# Mutating a nanobody against an NlpC/P60 protein

The target is an NlpC/P60 family protein from Paraburkholderia sp. BL18I3N2, or possibly one domain of it. Its site is built mostly from loops and is rich in aromatic residues.

Target sequence: MIDRTRDAKDYGQSLMSAGFYEVNSAYLTKGDVVVIHPIANHPAGHMAMFDGQIWVSDFKQYHGFYPNQEYRTVQPPYKIYRHN

Starting nanobody (VHH): QVQLVETGGGLVQAGGSLRLSCAASGNISSIISMGWFRQAPGKQRELVAAILNNGGTGYADSVKGRFTISRDNTKGSVYLQMNSLKPEDTAVYYCAASPYVGRVEEYEYWGRGTQVTVSS

Predicted structure:
């Protein structure tokens, strides 16, 4: 199947297909992935991985998994995924 | 600009219960993670329980099944119900909050602490 859903908002399904499961935990593990719902100016949403110290996408995110101030202001819903 | 005030500490006998409360004020809508830490005399501060604004929780192994963290996002309050208390739970308990989800030790806002003493 051609993956027409490379947008971050659709990566949850792809992650579960790859053996990740959704976690409802305040604790983080290296390799945890956050998938963040879109906002008006970012319709693809956002995805980042926890490297054990910080969240990383195409850049290091020193202020948590929301990647910039617009995301931090809007605080759209998110889900965290973990691989065994 | 978040201020945190803990209440509910005190002296309790082993096997007893306490409920800690933490009231947050200021820009509380920006807070994603809240938690409880404790520090016993001569020991390093440790995370006891944490809760995210999406309801996700986490507990230290030493308190699982005995302690329950809960949160009222609209009031900015977080609570710690502590049951089946043991003398080793004796510590100063601190409420903490962060606008981020990341390393546990990187909580940005801290309360002054409330003493919990569990007698045998």
């Amino acid at each position: 199947m051609i993956d027409r859903t490379r947008d971050a908002k659709d990566y949850g399904q792809s992650l579960m297909s790859a053996g990740f499961y959704e976690v409802n935990s305040a604790y983080l593990t290296k390799g945890d992935v956050v998938v963040i719902h879109p906002i008006a100016n970012h319709p693809a949403g956002h995805m980042a991985m926890f490297d054990g110290q910080i969240w990383v996408s195409d850049f290091k995110q020193y202020h948590g998994f929301y990647p910039n101030q617009e995301y931090r202001t809007v605080q759209p819903p998110y889900k965290i995924y973990r691989h065994n | 600009q978040v201020q945190l005030v803990e209440t509910g500490g005190g002296l309790v006998q082993a096997g007893g219960s306490l409920r800690l409360s933490c009231a947050a004020s200021g820009n509380i809508s920006s807070i994603i993670s809240m938690g409880w830490f404790r520090q016993a005399p001569g020991k390093q501060r440790e995370l006891v329980a944490a809760i995210l604004n999406n309801g996700g929780t986490g507990y230290a192994d030493s308190v699982k099944g005995r302690f329950t963290i809960s949160r009222d996002n609209t009031k900015g309050s977080v609570y710690l119900q502590m049951n089946s208390l043991k003398p080793e739970d004796t510590a100063v308990y601190y409420c903490a909050a962060s606008p981020y989800v990341g390393r546990v030790e990187e909580y940005e806002y801290w309360g002054r602490g409330t003493q919990v003493t569990v007698s045998s």

Every complex here is modeled and every binding outcome predicted, not measured. Numbering runs sequentially along each chain, without an antibody scheme. Target residues are labeled as such, and all others belong to the binder. Each candidate is built on and compared with the incumbent, the best design so far.

## CDR2 and CDR3 around target Asn24 to Leu28

Val104Met, in CDR3, is predicted to be neutral. Valine has no persistent partner, whereas the longer methionine reaches target Tyr27. That contact brings no evident benefit, and the starting design remains the incumbent.

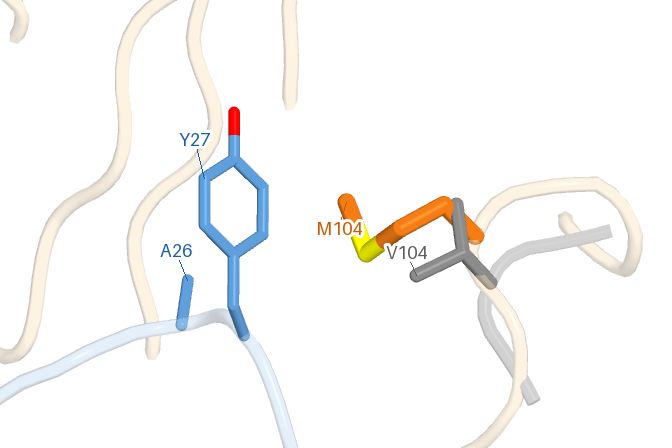
Val104Met near target Ala26 and Tyr27, with the old side chain gray, the new one orange and target residues blue. Only one of the repeated predictions is pictured each time, with dashes for its possible hydrogen bonds; the text follows the consensus of the predictions, so the two can differ.

With Thr57His in CDR2, predicted affinity holds steady. The backbone-to-backbone hydrogen bond moves from target Ala26 to target Asn24, so one main-chain link may simply replace another. Threonine stays.

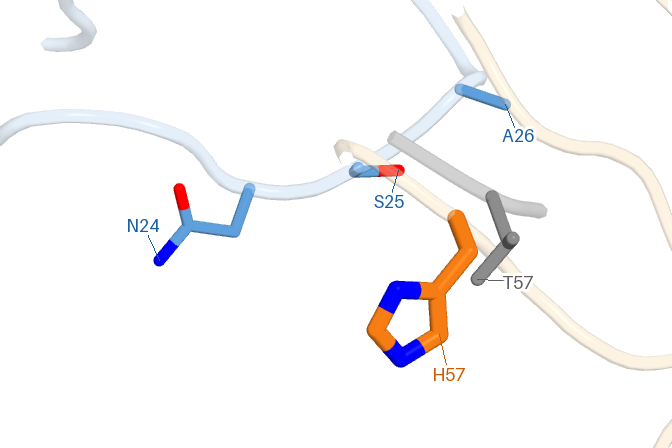
Thr57His beside target Asn24, Ser25 and Ala26.

A candidate combining Leu52Ile, Asn53Ser and Gly58Asp in CDR2 with Val101Gly in CDR3 roughly matches the incumbent in silico and is not adopted. Ile52 still rests on target Ala26, now joined by Asp58, and Ser53 preserves the hydrogen bond to target Tyr78. Gly101 keeps the backbone bond to target Trp55 but gives up valine's packing against target Leu28 and Phe65. Leu47 and Tyr59 also lose their contacts with target Tyr27, and Gly56 its bond to target Asn24. The contacts do not explain why these losses are tolerated.

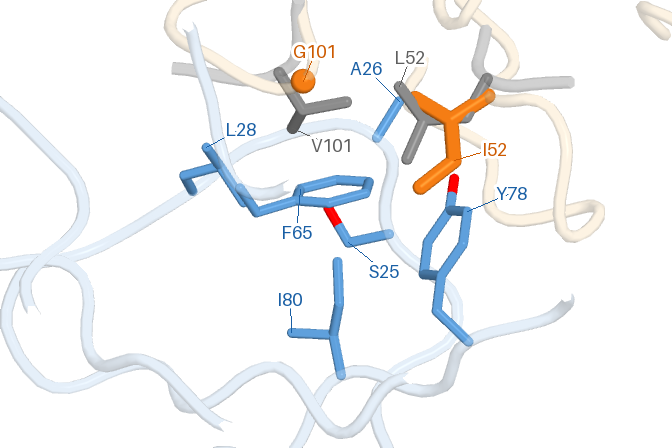
Val101Gly and Leu52Ile among target Ala26, Leu28, Phe65 and Tyr78.

Gly58Glu is predicted to destabilize the complex and is dropped. Glycine only grazes target Ala26 and Tyr27, and the mutant cannot be placed reliably. Since aspartate is tolerated in the preceding combination, glutamate's length may matter more than its charge.

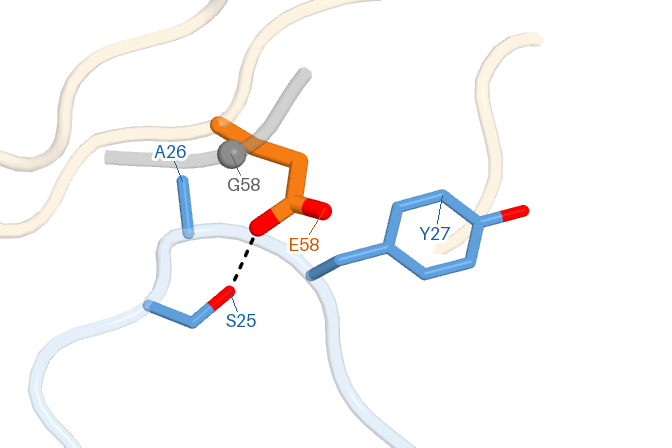
Gly58Glu next to target Ser25, Ala26 and Tyr27.

Tyr59Arg, also in CDR2, leaves predicted affinity about the same, so tyrosine stays. Both residues hydrogen-bond to target Tyr27 through the backbone, which probably makes the side chain's identity secondary.

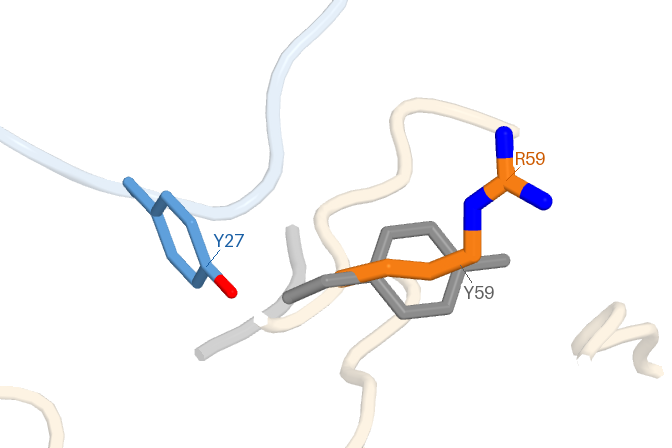
Tyr59Arg with target Tyr27.

In CDR3, Arg103Asn is computed to be neutral and is not kept. Arginine lies against target Gln53, while asparagine merely brushes target Leu28. The arginine contact appears to be worth little.

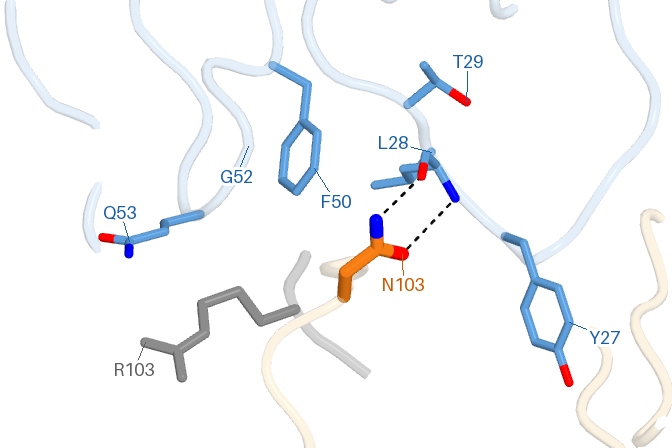
Arg103Asn near target Leu28, Phe50 and Gln53.

## The three CDRs and the surface around target Phe65

Together, Ser29Phe in CDR1, Thr57Tyr and Gly58Asn in CDR2, and Val101Phe in CDR3 outperform the incumbent in silico. Phe29 turns a marginal contact with target Gln75 into a backbone hydrogen bond. Tyr57 retains the main-chain link to target Ala26, and Asn58 packs against target Ala26 and Tyr27, which glycine hardly reaches. Phe101 keeps valine's contacts with target Leu28, Phe65 and Trp55 and extends to target Ala26, Tyr27 and Ile80. Leu47 and Tyr59 lose their hold on target Tyr27.

A phenyl ring filling a largely nonpolar patch is a plausible source of the gain, but no mutation is isolated here. All four carry forward.

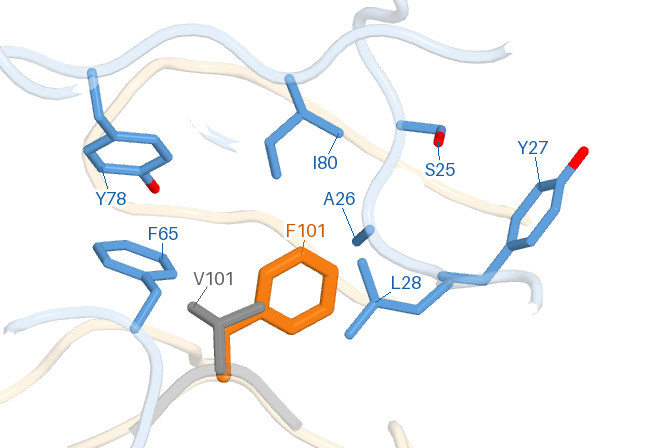
Val101Phe among target Ala26, Tyr27, Leu28, Phe65 and Ile80.

With Ile32Ser, Tyr57Arg, Tyr100Met and Phe101Thr, spread across the three CDRs, predicted affinity falls sharply. In the incumbent, Ile32 sits against target Tyr66, Tyr57 bonds to target Ala26, Tyr100 leans on target His63 and Phe101 covers the nonpolar patch. The candidate has no dependable binding geometry and is discarded. Removing so much hydrophobic and aromatic surface may be responsible.

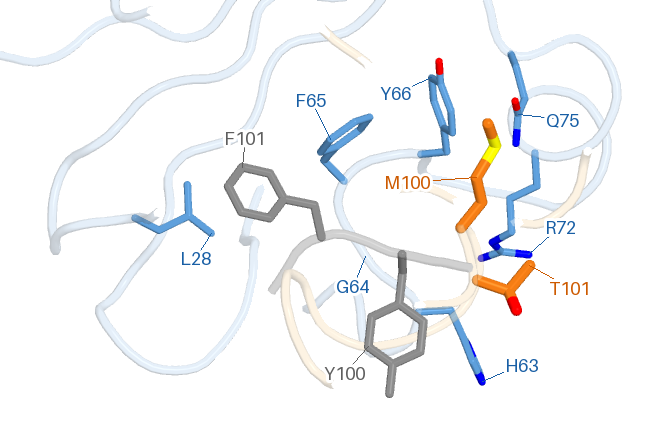
Phe101Thr and Tyr100Met laid onto the incumbent's pose, near target Leu28, His63 and Phe65.

Gly55Val, in CDR2, is predicted to be strongly deleterious. Glycine scarcely meets target Asn24, and the mutant's placement is uncertain. The loop may need a backbone shape that glycine adopts easily and branched valine resists, so glycine stays.

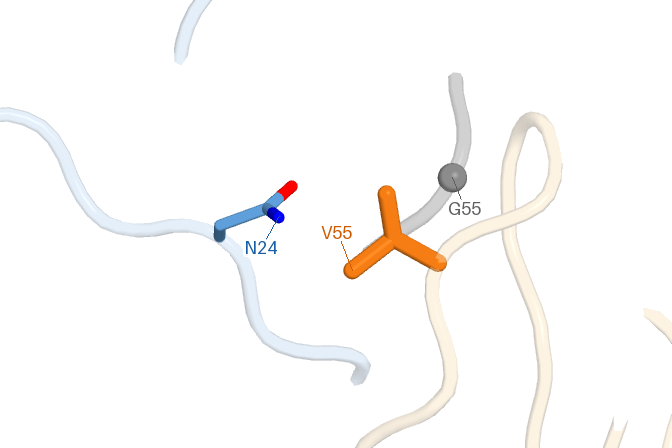
Gly55Val laid onto the incumbent's pose, beside target Asn24.

Ala50Leu, Asn53Trp and Asn58Val in CDR2, combined with Arg103Trp in CDR3, underperform badly in silico and are dropped. Ala50 and Arg103 make only glancing contacts in the incumbent, but Asn53 hydrogen-bonds to target Tyr78 and Asn58 lies against target Ala26 and Tyr27. No trustworthy arrangement emerges for the candidate. Added bulk and lost polar groups are both possible causes.

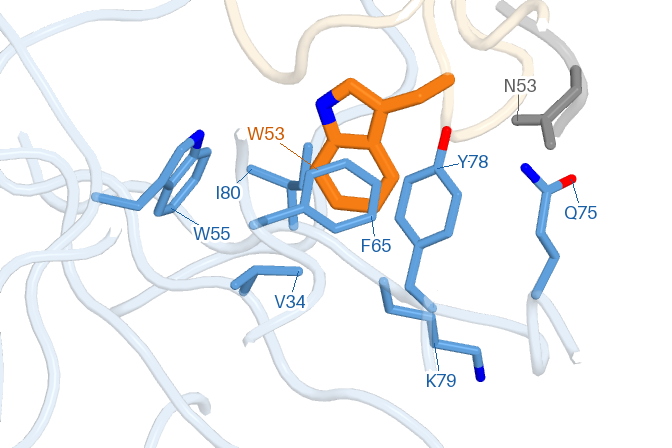
Asn53Trp laid onto the incumbent's pose, near target Phe65, Gln75, Tyr78 and Ile80.

Phe101Tyr is computed to be highly unfavorable. Phenylalanine nestles among target Ala26, Tyr27, Leu28, Phe65 and Ile80, whereas the tyrosine variant cannot be positioned with confidence. The only difference is a hydroxyl, suggesting that the patch lacks either room or a hydrogen-bond partner for it. Phe101 stays.

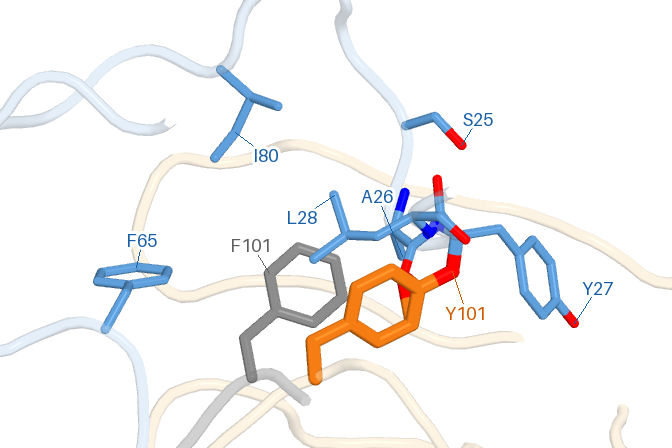
Phe101Tyr among target Ala26, Leu28, Phe65 and Ile80.

## The interface rim and the surroundings of target Tyr78

Arg103Ser is predicted to stabilize the complex and joins the incumbent. Arginine by now only skims target Phe50, Gly52 and Gln53, while serine settles against target His63. A small side chain may let CDR3 sit closer there. The neutral result for asparagine comes from a different background, so the two replacements are not directly comparable.

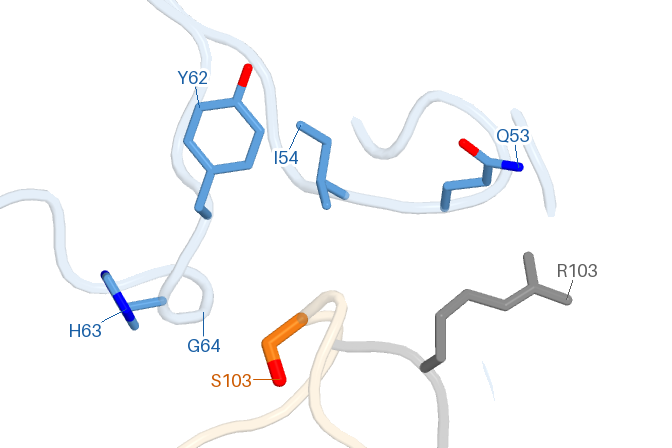
Arg103Ser near target Gln53, Tyr62 and His63, with the old binder laid onto the new pose.

Ser33Leu in CDR1 raises predicted affinity and is carried forward. Serine has no lasting target contact, and leucine only just reaches target Ala26. So light a touch hardly explains the gain, though leucine might help brace the neighboring binder loops.

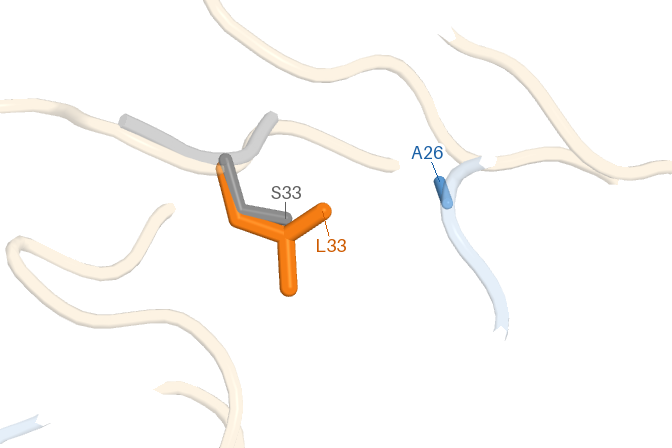
Ser33Leu with target Ala26.

Asn54Phe, in CDR2, underperforms in silico and is set aside. Asparagine rests on target Tyr78, and phenylalanine spreads onto target Pro76 and Pro77 as well. Ile32 and Asn53 gain contacts with target Gln75, but Ile32 leaves target Phe65, its partner in the incumbent. The larger ring may shift the binder away from more valuable packing.

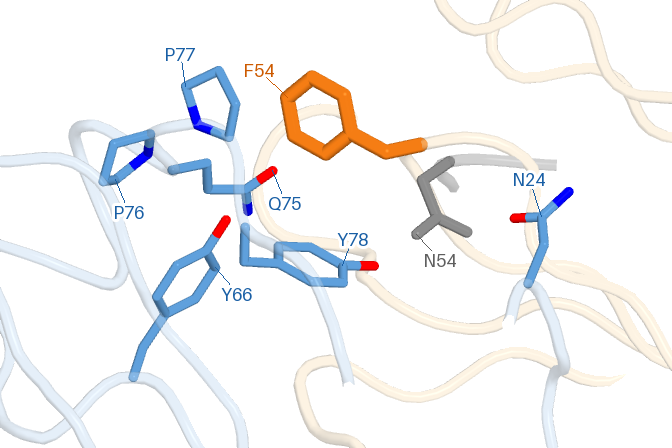
Asn54Phe beside target Gln75, Pro76, Pro77 and Tyr78.

Val104Met, tried on the current incumbent, is again predicted to be neutral. Valine lightly touches target Gln53, Ile54 and Tyr62, and methionine packs more fully against the first two. The cost of ordering a flexible side chain may offset that contact. Valine stays.

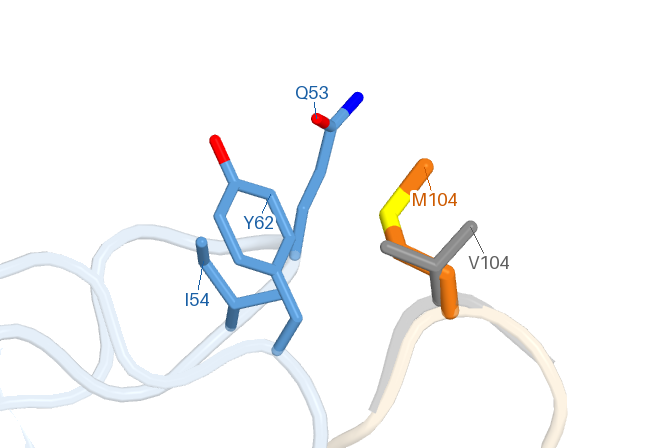
Val104Met near target Gln53, Ile54 and Tyr62.

Glu108Asp in CDR3 makes no appreciable difference to predicted affinity and is not kept. Neither residue engages the target consistently, and the shorter side chain preserves the charge.

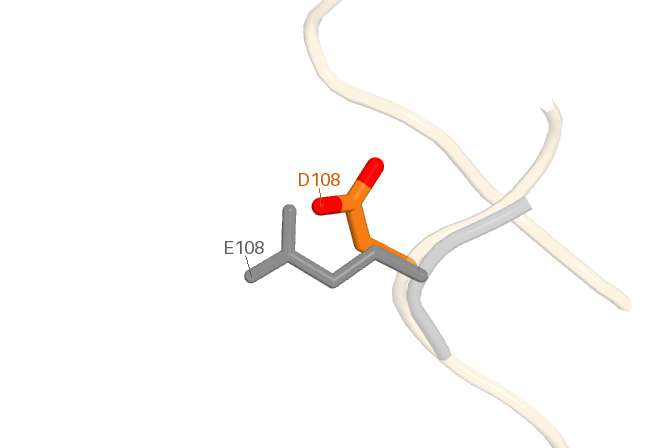
Glu108Asp, with no target residue close enough to draw.

For Asn53Met in CDR2, predicted affinity falls steeply. Methionine lies against target Gln75 and Tyr78 but loses asparagine's hydrogen bond to the latter, so asparagine stays. Packing seems a poor substitute for this bond, which serine preserves in the earlier neutral combination.

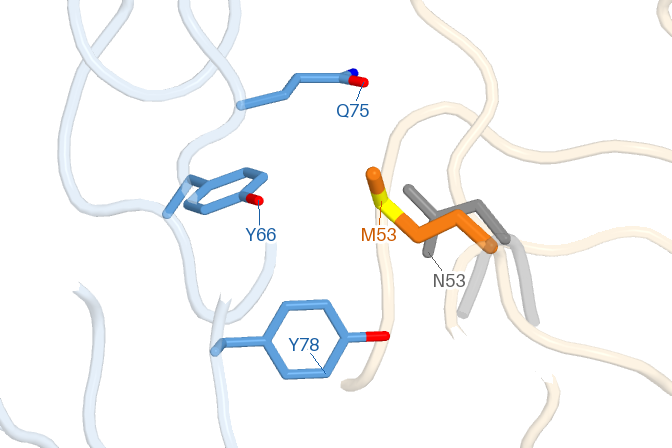
Asn53Met beside target Tyr66, Gln75 and Tyr78.

Pro99Arg, in CDR3, is predicted to be beneficial and enters the incumbent. Neither residue holds a stable contact with the target, so the contacts offer no explanation. Releasing proline's backbone constraint might help position the adjacent Tyr100 and Phe101.

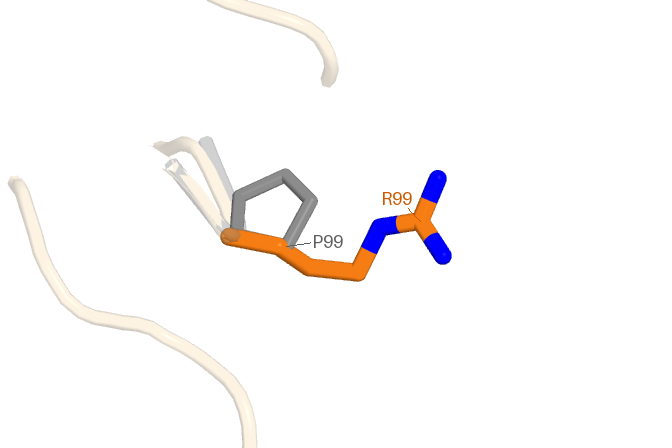
Pro99Arg, with no target residue near enough to show.

Leu52Gln, in CDR2, is predicted to destabilize the complex severely. Glutamine keeps leucine's packing against target Ala26, adds packing against target Tyr78, and hydrogen-bonds to both that tyrosine and the backbone of target Ser25. The contacts alone would suggest a gain, but they may not repay the cost of stripping water from an amide. Leucine stays.

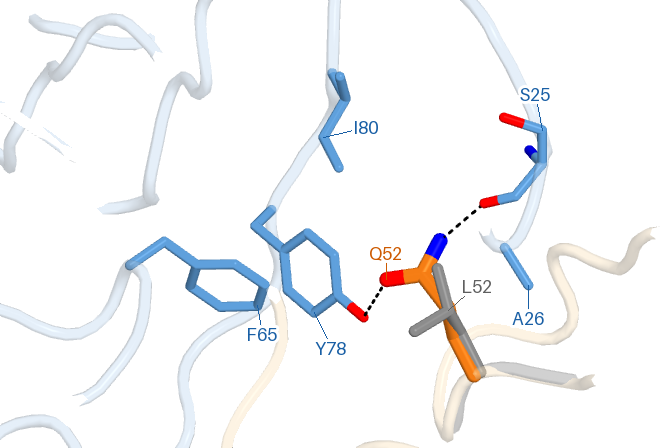
Leu52Gln among target Ser25, Ala26, Phe65 and Tyr78.

## The whole interface

The best design carries Ser29Phe, Ser33Leu, Thr57Tyr, Gly58Asn, Pro99Arg, Val101Phe and Arg103Ser. It far outperforms the starting nanobody in silico, and its interface is modeled with confidence.

Final sequence: QVQLVETGGGLVQAGGSLRLSCAASGNIFSIILMGWFRQAPGKQRELVAAILNNGGYNYADSVKGRFTISRDNTKGSVYLQMNSLKPEDTAVYYCAASRYFGSVEEYEYWGRGTQVTVSS

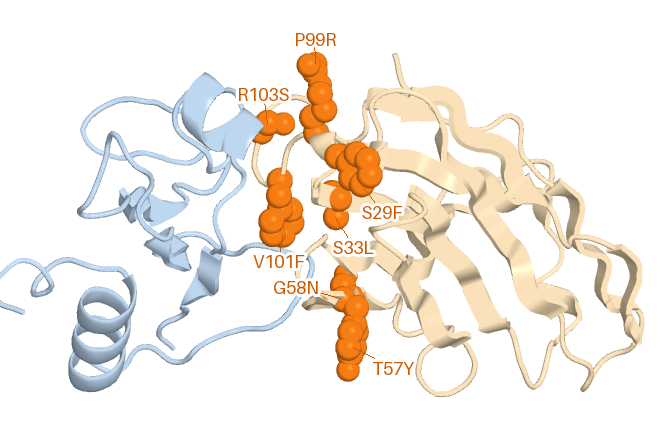
The final complex, with the target pale blue, the binder pale orange and side chains that differ from the start as orange spheres.

The predictions favor a nonpolar center edged by hydrogen bonds. Position 101 suits phenylalanine, which covers target Ala26, Tyr27, Leu28, Phe65 and Ile80. Position 52 suits an aliphatic side chain against target Ala26, and position 53 a small polar one that can bond to target Tyr78. Backbone bonds at positions 29, 57 and 101 and packing by Ile32, Asn54, Asn58 and Tyr100 complete the interface. Around it, the models prefer Leu33, Gly55, Arg99 and a small serine at 103, perhaps partly for their effects on loop shape.

The changes to avoid, by these predictions, are a ring hydroxyl at 101, an amide at 52, loss of the hydrogen bond at 53, phenylalanine at 54, valine at 55 and glutamate at 58. Extra contacts alone are a poor guide: those gained at 104 leave predicted affinity unchanged, and those gained at 52 and 54 come with a fall.